# Design review: a nanobody against a YokE-like PH domain protein

The starting design was a 120-residue nanobody (VHH) that found no reliable position on its target, a YokE-like PH domain-containing protein from Bacillaceae. All structures and binding outcomes here were predicted by computation, and none was measured.

Target sequence: MIADLQILHQQLKKNETIQGSIRCSLEVFIYKKIVRPGMLAATEKRLIFCADSIPGNELIESFDYANIEAIQLTRNLMNQYITIKYKKDTIKFKQLISEDIEDFMTKIKTYK

Starting nanobody: EVQLVESGGGLVKPGGSLRLSCAASGFTFSEYVMAWFRQAPGKEREFVSAISWSGSTNYADSVKGRFTISRDNAKNSLYLQMNSLRAEDTAVYYCAAFNPKSPRRESNYWGQGTLVTVSS

Predicted complex (target, then binder):
Amino acid sequence: MIADLQILHQQLKKNETIQGSIRCSLEVFIYKKIVRPGMLAATEKRLIFCADSIPGNELIESFDYANIEAIQLTRNLMNQYITIKYKKDTIKFKQLISEDIEDFMTKIKTYK
Amino acid sequence: EVQLVESGGGLVKPGGSLRLSCAASGFTFSEYVMAWFRQAPGKEREFVSAISWSGSTNYADSVKGRFTISRDNAKNSLYLQMNSLRAEDTAVYYCAAFNPKSPRRESNYWGQGTLVTVSS
Repeated sequence: MIADLQILHQQLKKNETIQGSIRCSLEVFIYKKIVRPGMLAATEKRLIFCADSIPGNELIESFDYANIEAIQLTRNLMNQYITIKYKKDTIKFKQLISEDIEDFMTKIKTYK
Repeated sequence: EVQLVESGGGLVKPGGSLRLSCAASGFTFSEYVMAWFRQAPGKEREFVSAISWSGSTNYADSVKGRFTISRDNAKNSLYLQMNSLRAEDTAVYYCAAFNPKSPRRESNYWGQGTLVTVSS
């Protein structure tokens, strides 16, 4: 199953709306470093990531803005990625696919 | 409180065998990917073997054919059968648990380790 806005809407709380979304890959460590492609959405209250999945490997992560200590968009010659410092973890989103990543970042900073 | 407690390490001659155990508590063992890592003196921690919630296994090339990972979900226990041991297998062996559905650091666990020494 490919993560999309319908799947993300199912995760929303009452009176919560998606303000922007991008496709990207969440970097995870499960005995080795891998990436999980999916969709990252920004709401009024949090970031939500839903991975593309099959039954048994579903992954949905939520990052409320109150616990995000830092967020940065990093660009270099080969890569563009978003890094957040969430509680004591560093979370990285790679392989960003967006028509306007700066607009997405602005929406996050508006609500954070 | 989550605990991973390794046991079964010790001194063994080359060619010998050891069986490591890891007793787990404080989380839903059957849902986690379980793994063994090891760290030799002066080296970085390296992957040894993993077993998924469904029983699928992976091995580092250096241990394939000699080591066998297994799990017993009823006993919340992870095992590593180590055969044909070599001097390069000398290391502290760590039990680790990884949540495939919530892979943040706070959902991953590590034991304190058990020392395996392979020496004449």

Residues are numbered sequentially along each chain, not by an antibody scheme. Every replacement was made in the binder, and each design was built on and compared with the best one so far, called the parent.

## R105S

R105 lay in CDR3 and, with the starting pose uncertain, had no assignable contacts. Against the parent, the R105S design won on predicted affinity by a large margin. S105 hydrogen-bonded to target D89 through both backbone and side chain. Arginine could in principle pair with aspartate, so the gain probably reflected the closer fit of a small polar residue. This design became the parent.

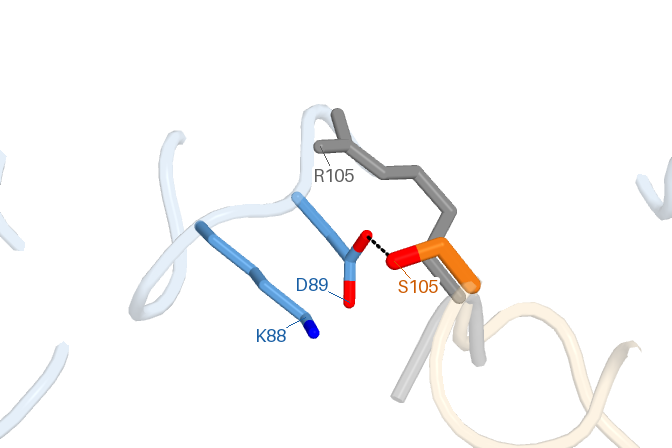
R105S beside target K88 and D89, with the old side chain in gray, the new one in orange and target residues in blue. The close-ups each come from a single predicted structure, whose polar contacts are dashed; some don't hold up in repeat predictions, and the text doesn't count them.

## A50Y+S102H

A50 in CDR2 rested against target Y31, while S102 in CDR3 only grazed target V28, L59 and E61. If both replacements were introduced, binding was predicted to weaken greatly. The binder could no longer be placed reliably. Either larger side chain might have crowded the interface, but this design could not separate their effects. Neither was kept.

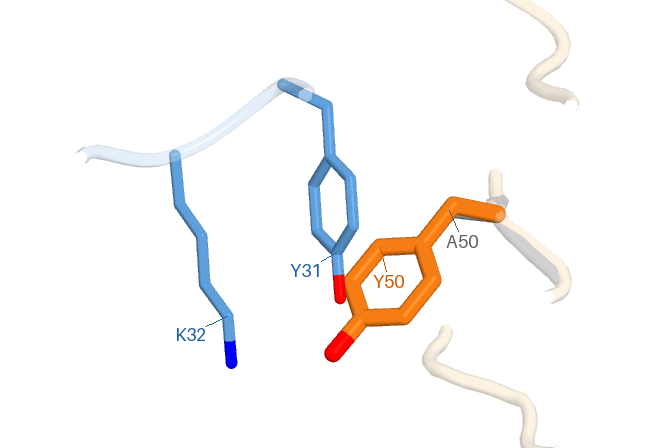
A50Y near target Y31 and K32, with the variant laid onto the parent's pose.

## E106Y

E106 in CDR3 made only glancing contact with target K88. Tyrosine here worsened modelled binding sharply. Y106 brushed target D89, binder W53 gained packing on target G56 and N57, and binder K101 formed a salt bridge with target E58. However, binder P103 lost target I91, and S105 lost its backbone hydrogen bond to target D89. These losses apparently outweighed the gains, even with binder R104 no longer near the like charge of target K87. E106 stayed.

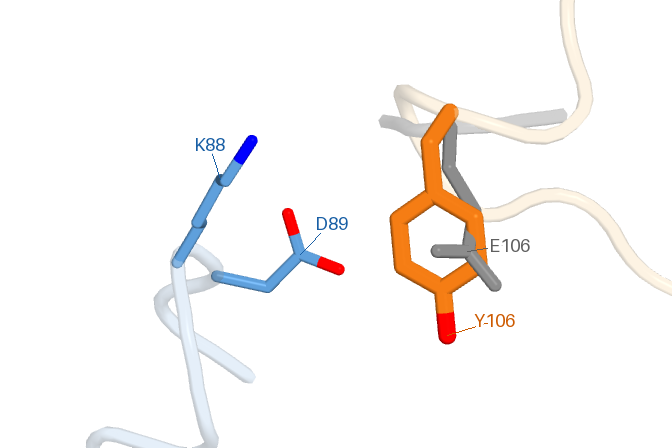
E106Y with target K88 and D89.

## N58E

N58 in CDR2 packed against target Y31 and hydrogen-bonded to it. The predicted effect of N58E on affinity was detrimental. The glutamate kept both interactions and added a salt bridge to target K32, while binder K101 gained contacts with target G56 and E58. Binder P103, though, left target L26 and I91 for V28. The new charge pairs may have come at the cost of better hydrophobic packing, and the parent was retained.

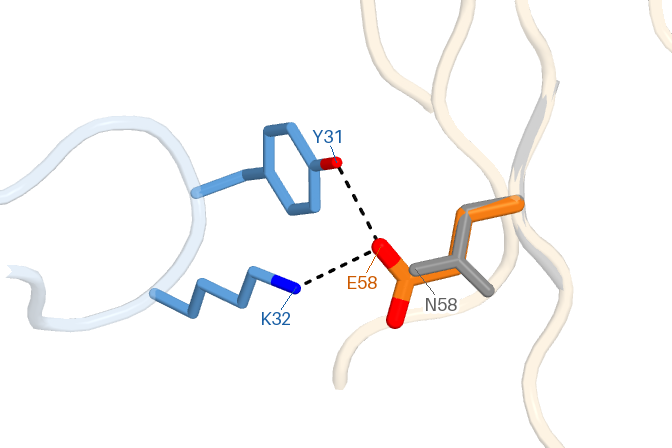
N58E near target Y31 and K32, with the parent laid onto the new pose.

## K101E

K101 in CDR3 lay against target N57. Compared with the parent, the K101E design lost heavily on predicted affinity. No dependable pose emerged. The charge reversal probably put an acid too close to target E58, a natural partner for lysine, and it was dropped.

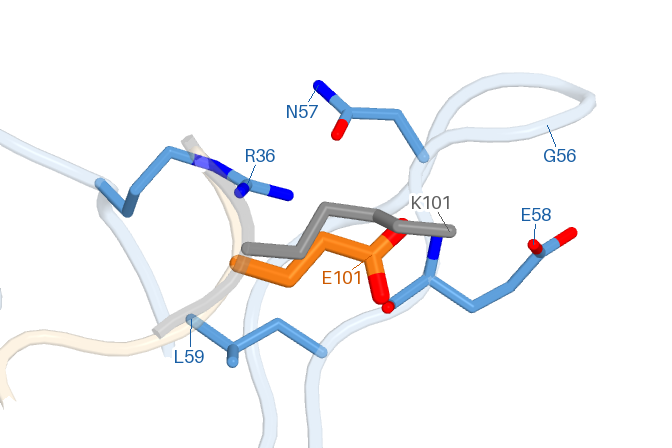
K101E with target R36, G56, N57, E58 and L59.

## S102R

S102 sat just within reach of target V28, L59 and E61. With arginine in its place, binding was expected to weaken. R102 formed a salt bridge with target E61, and binder K101 traded target N57 for a salt bridge with E58. Binder P103 shifted from target L26 and E61 to V28 and I30. As with N58E, added salt bridges seemed not to compensate for displaced CDR3 packing. Serine stayed.

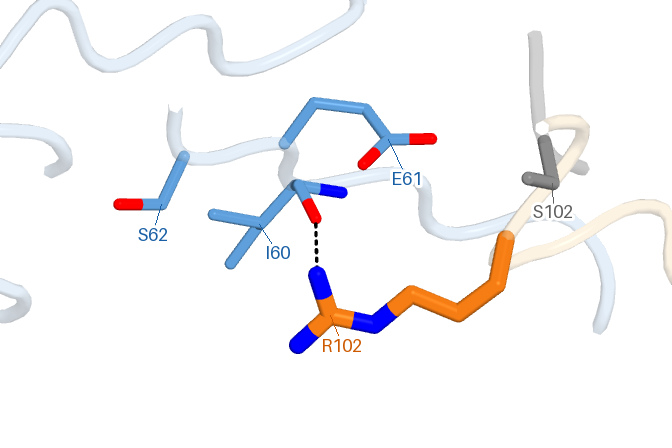
S102R with target I60, E61 and S62.

## K101Q+S105G

In the parent, K101 touched target N57 and S105 hydrogen-bonded to target D89. Replacing them with glutamine and glycine made computed binding much worse. The pose became uncertain. The lost positive charge, the missing hydroxyl or a looser backbone could each have contributed, and the pair was discarded.

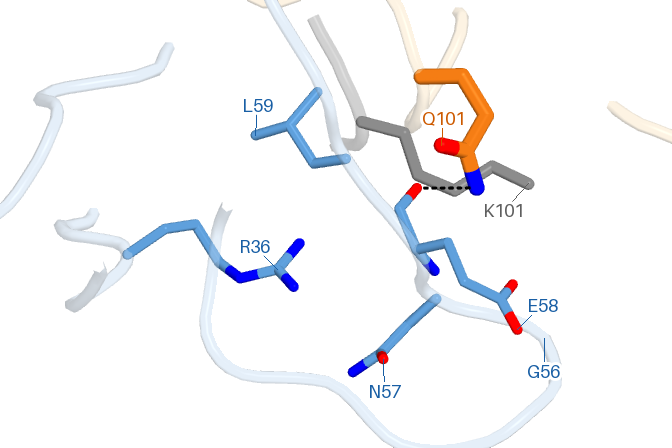
K101Q with target R36, G56, N57, E58 and L59.

## S102L

Leucine replaced the CDR3 serine that skimmed target V28, L59 and E61. The expected effect on affinity was strongly detrimental. The binder had no settled position. Together with S102R, this suggested that the site suited a small polar residue, and that bulk was tolerated least when it could not pair with target E61. The parent stood.

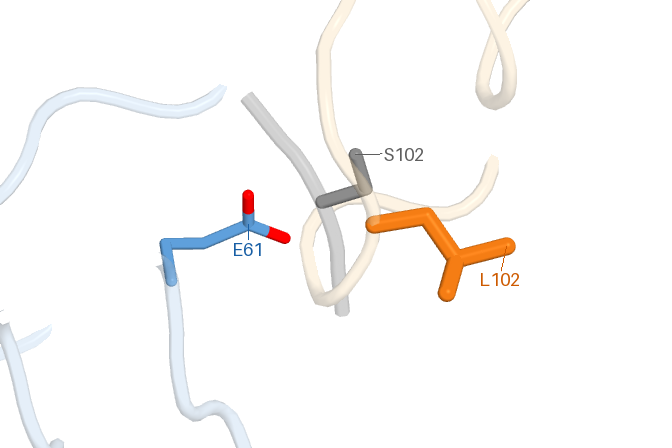
S102L near target E61, with the variant laid onto the parent's pose.

## K101Y+P103W

K101 contacted target N57, and P103, also in CDR3, nestled against target L26, E61 and I91. Against the parent, the doubly aromatic design fell far behind on predicted affinity. It gave no trustworthy pose. Tryptophan may have been too large for the proline's site, although losing the lysine could also have mattered. Neither replacement was carried forward.

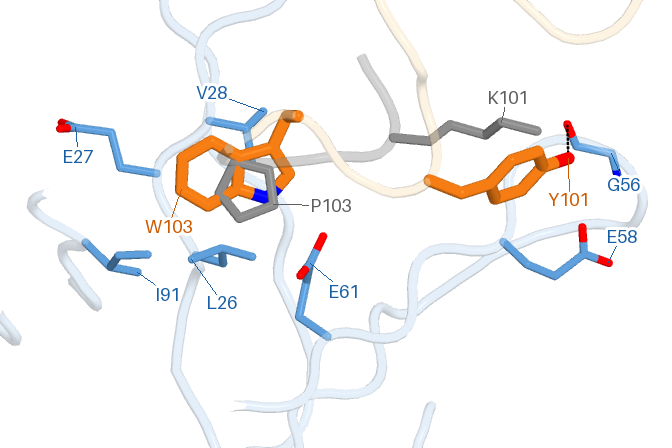
K101Y+P103W with target L26, E27, V28, G56, E58, E61 and I91.

## A50Y

A50, which packed against target Y31, was now replaced alone. If tyrosine was introduced here, binding was predicted to weaken severely. The pose was again unresolved, so A50Y was damaging even without S102H. Alanine probably left room for the target's ring that a second ring would have taken away. A50 stayed.

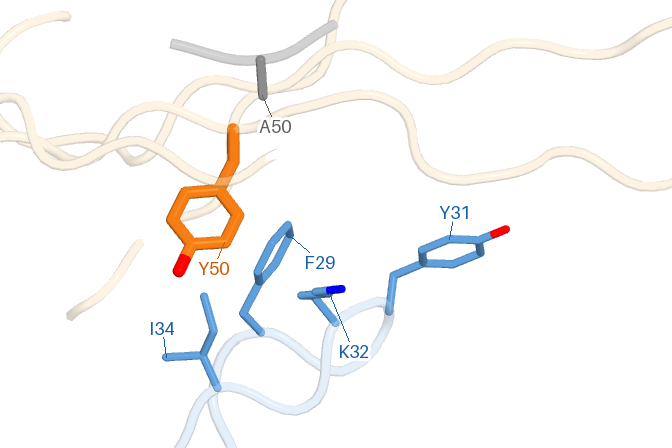
A50Y with target F29, Y31, K32 and I34.

## S105P

S105 held target D89 through backbone and side-chain hydrogen bonds. Proline at this position greatly worsened predicted binding. No convincing placement remained. Proline has neither a backbone NH nor a hydroxyl, so it presumably could offer the aspartate neither interaction. Serine was retained.

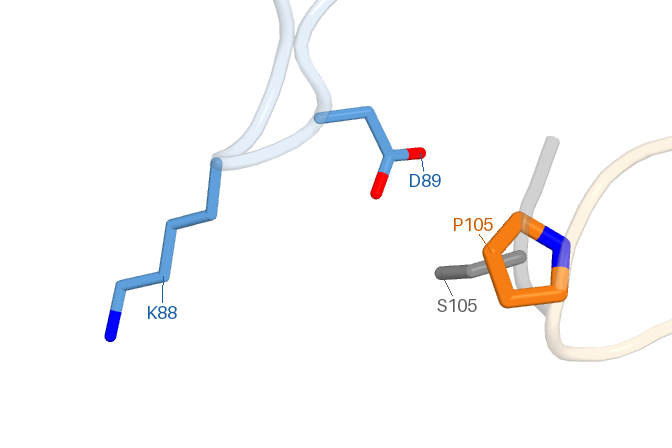
S105P with target K88 and D89.

## V33F+P103A

V33 in CDR1 lay against target I30 and Y31, and P103 against target L26, E61 and I91. The predicted effect of the pair on affinity was beneficial. F33 met the same partners as valine, with a larger, aromatic surface. A103 kept target L26, gave up I91 and made a backbone hydrogen bond to target E61, plausibly through the NH that proline lacks. Either replacement or both could have supplied the gain. This design, which also carried R105S, became the parent.

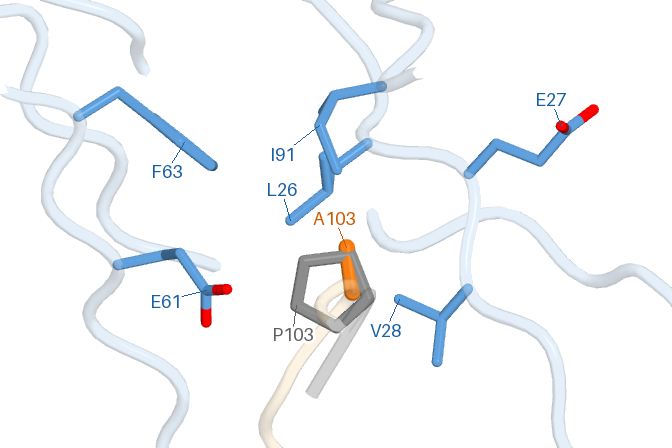
P103A with target L26, E27, V28, E61, F63 and I91.

## R104Y+S105G

R104 in CDR3 leaned on target F63 and Y86, close to the like charge of target K87, while S105 bonded to target D89. Against the new parent, this design lost by a wide margin on predicted affinity. Its placement was uncertain. Any relief from charge repulsion was apparently outweighed by other losses. Both designs containing S105G had fared poorly, but neither isolated it. The parent was kept.

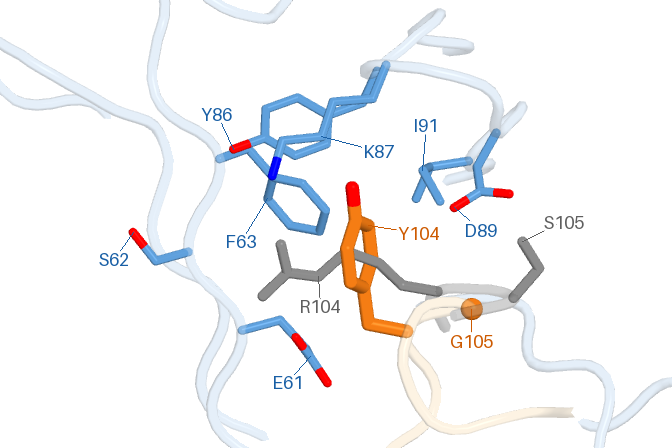
R104Y+S105G with target E61, F63, Y86, K87, D89 and I91.

## F98I+S105R

F98 in CDR3 packed against target F29, I30 and Y31, and S105 engaged target D89. With isoleucine and the original arginine introduced, binding was expected to weaken greatly. Like the starting design, this one lacked a reliable pose. Restoring R105 might have been enough to explain that, leaving the cost of F98I unknown. Both were dropped.

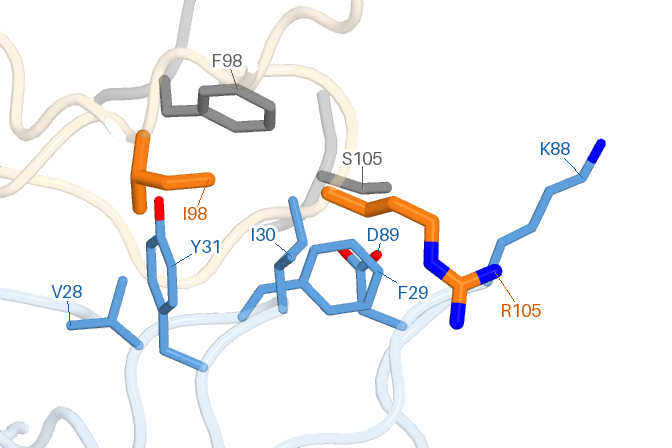
F98I+S105R with target V28, F29, I30, Y31, K88 and D89.

## F33Y+N58T

F33 covered target I30 and Y31, and binder N58 also touched target Y31. Tyrosine and threonine in their places left modelled binding about the same. Y33 preserved the packing, and T58 hydrogen-bonded to target Y31. Both positions seemed to accept conservative replacements, although opposing effects could have cancelled. The parent kept F33 and N58.

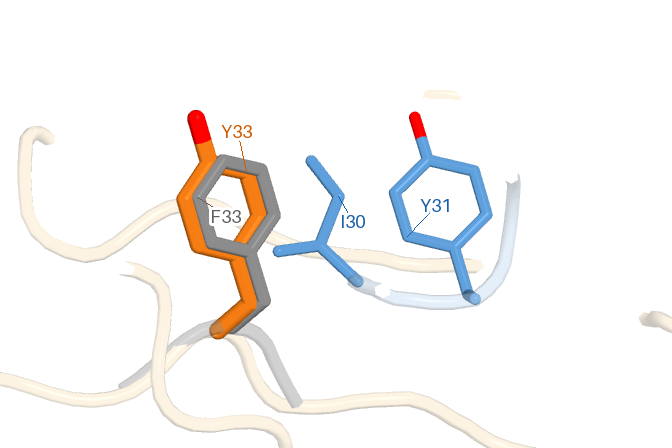
F33Y with target I30 and Y31.

## F98S+S105N

F98 rested on target F29, I30 and Y31, while S105 paired with target D89. The computed effect of serine and asparagine on affinity was severely detrimental. The binder could not be positioned with confidence. Serine probably gave up the ring's hydrophobic packing, and asparagine may have fitted the aspartate poorly, but their shares could not be separated. Neither was kept.

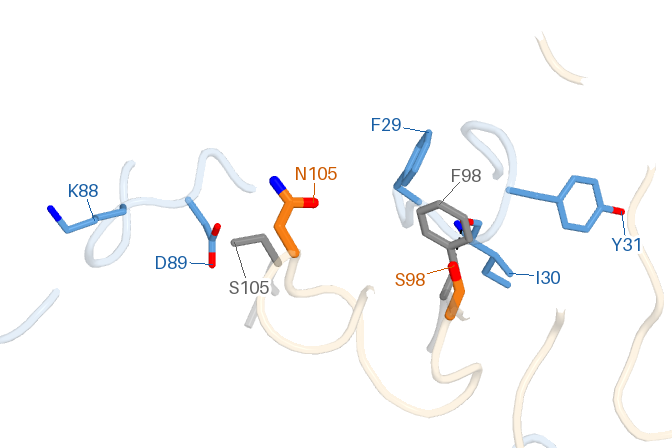
F98S+S105N with target F29, I30, Y31, K88 and D89.

## P100F

P100 in CDR3 made a backbone hydrogen bond to target R36. Against the parent, the P100F design won on predicted affinity. F100 kept that bond and added packing against target I30, I34, R36 and N57. The ring probably covered a partly hydrophobic surface that proline had left unused. The replacement was carried forward.

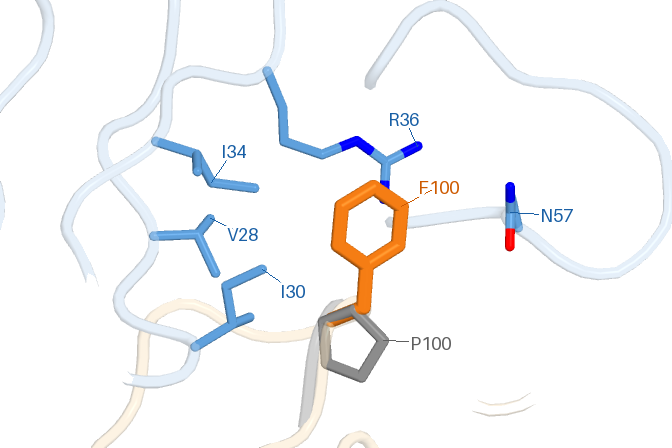
P100F with target V28, I30, I34, R36 and N57.

## V33F+P100F+P103A+R105S

The best design overall combined these four replacements. Its predicted binding was far better than that of the starting design, and its interface was modelled with confidence.

Final nanobody: EVQLVESGGGLVKPGGSLRLSCAASGFTFSEYFMAWFRQAPGKEREFVSAISWSGSTNYADSVKGRFTISRDNAKNSLYLQMNSLRAEDTAVYYCAAFNFKSARSESNYWGQGTLVTVSS

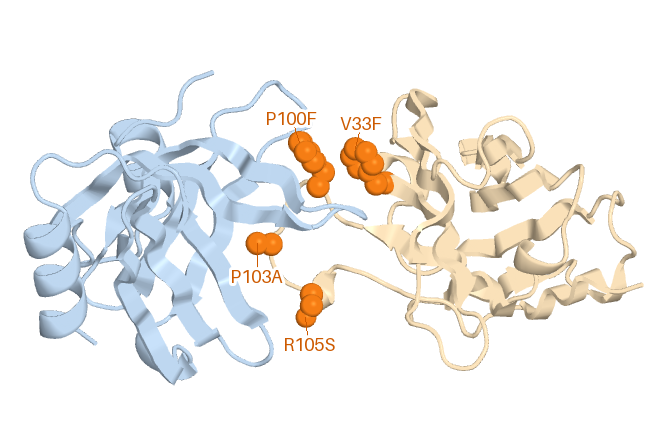
The final complex, with the target in pale blue, the binder in pale orange and side chains that differ from the start as orange spheres.

## What this target wants from a binder

The predictions favored a largely aromatic cradle for the target's I30 and Y31 loop. Binder F33 and F98 contacted both residues, while framework F37 and F47 joined A50 and N58 around target Y31. Position 50 did far better as alanine than as tyrosine, whereas Y33 and T58 were tolerated together. A ring at binder position 100 extended the packing to target I34, R36 and N57.

Further along CDR3, the predictions favored small residues that hydrogen-bond to the target's acids. In the final design, binder S102 and the A103 backbone engaged target E61, with A103 also touching target L26. S105, the source of the largest gain, engaged target D89. Long basic side chains accompanied them: binder K101 lay against target N57 and E58, and binder R104 packed against target Y86 and formed a salt bridge with D89.

The predictions argued against bulk at binder positions 50 and 102, glutamate at 58 or 101, arginine or proline at 105, and tyrosine at 106. Replacements of F98 or R104 fared poorly too, though they were only tried alongside changes at 105. Designs that gained salt bridges while displacing CDR3 packing were consistently predicted to bind less well.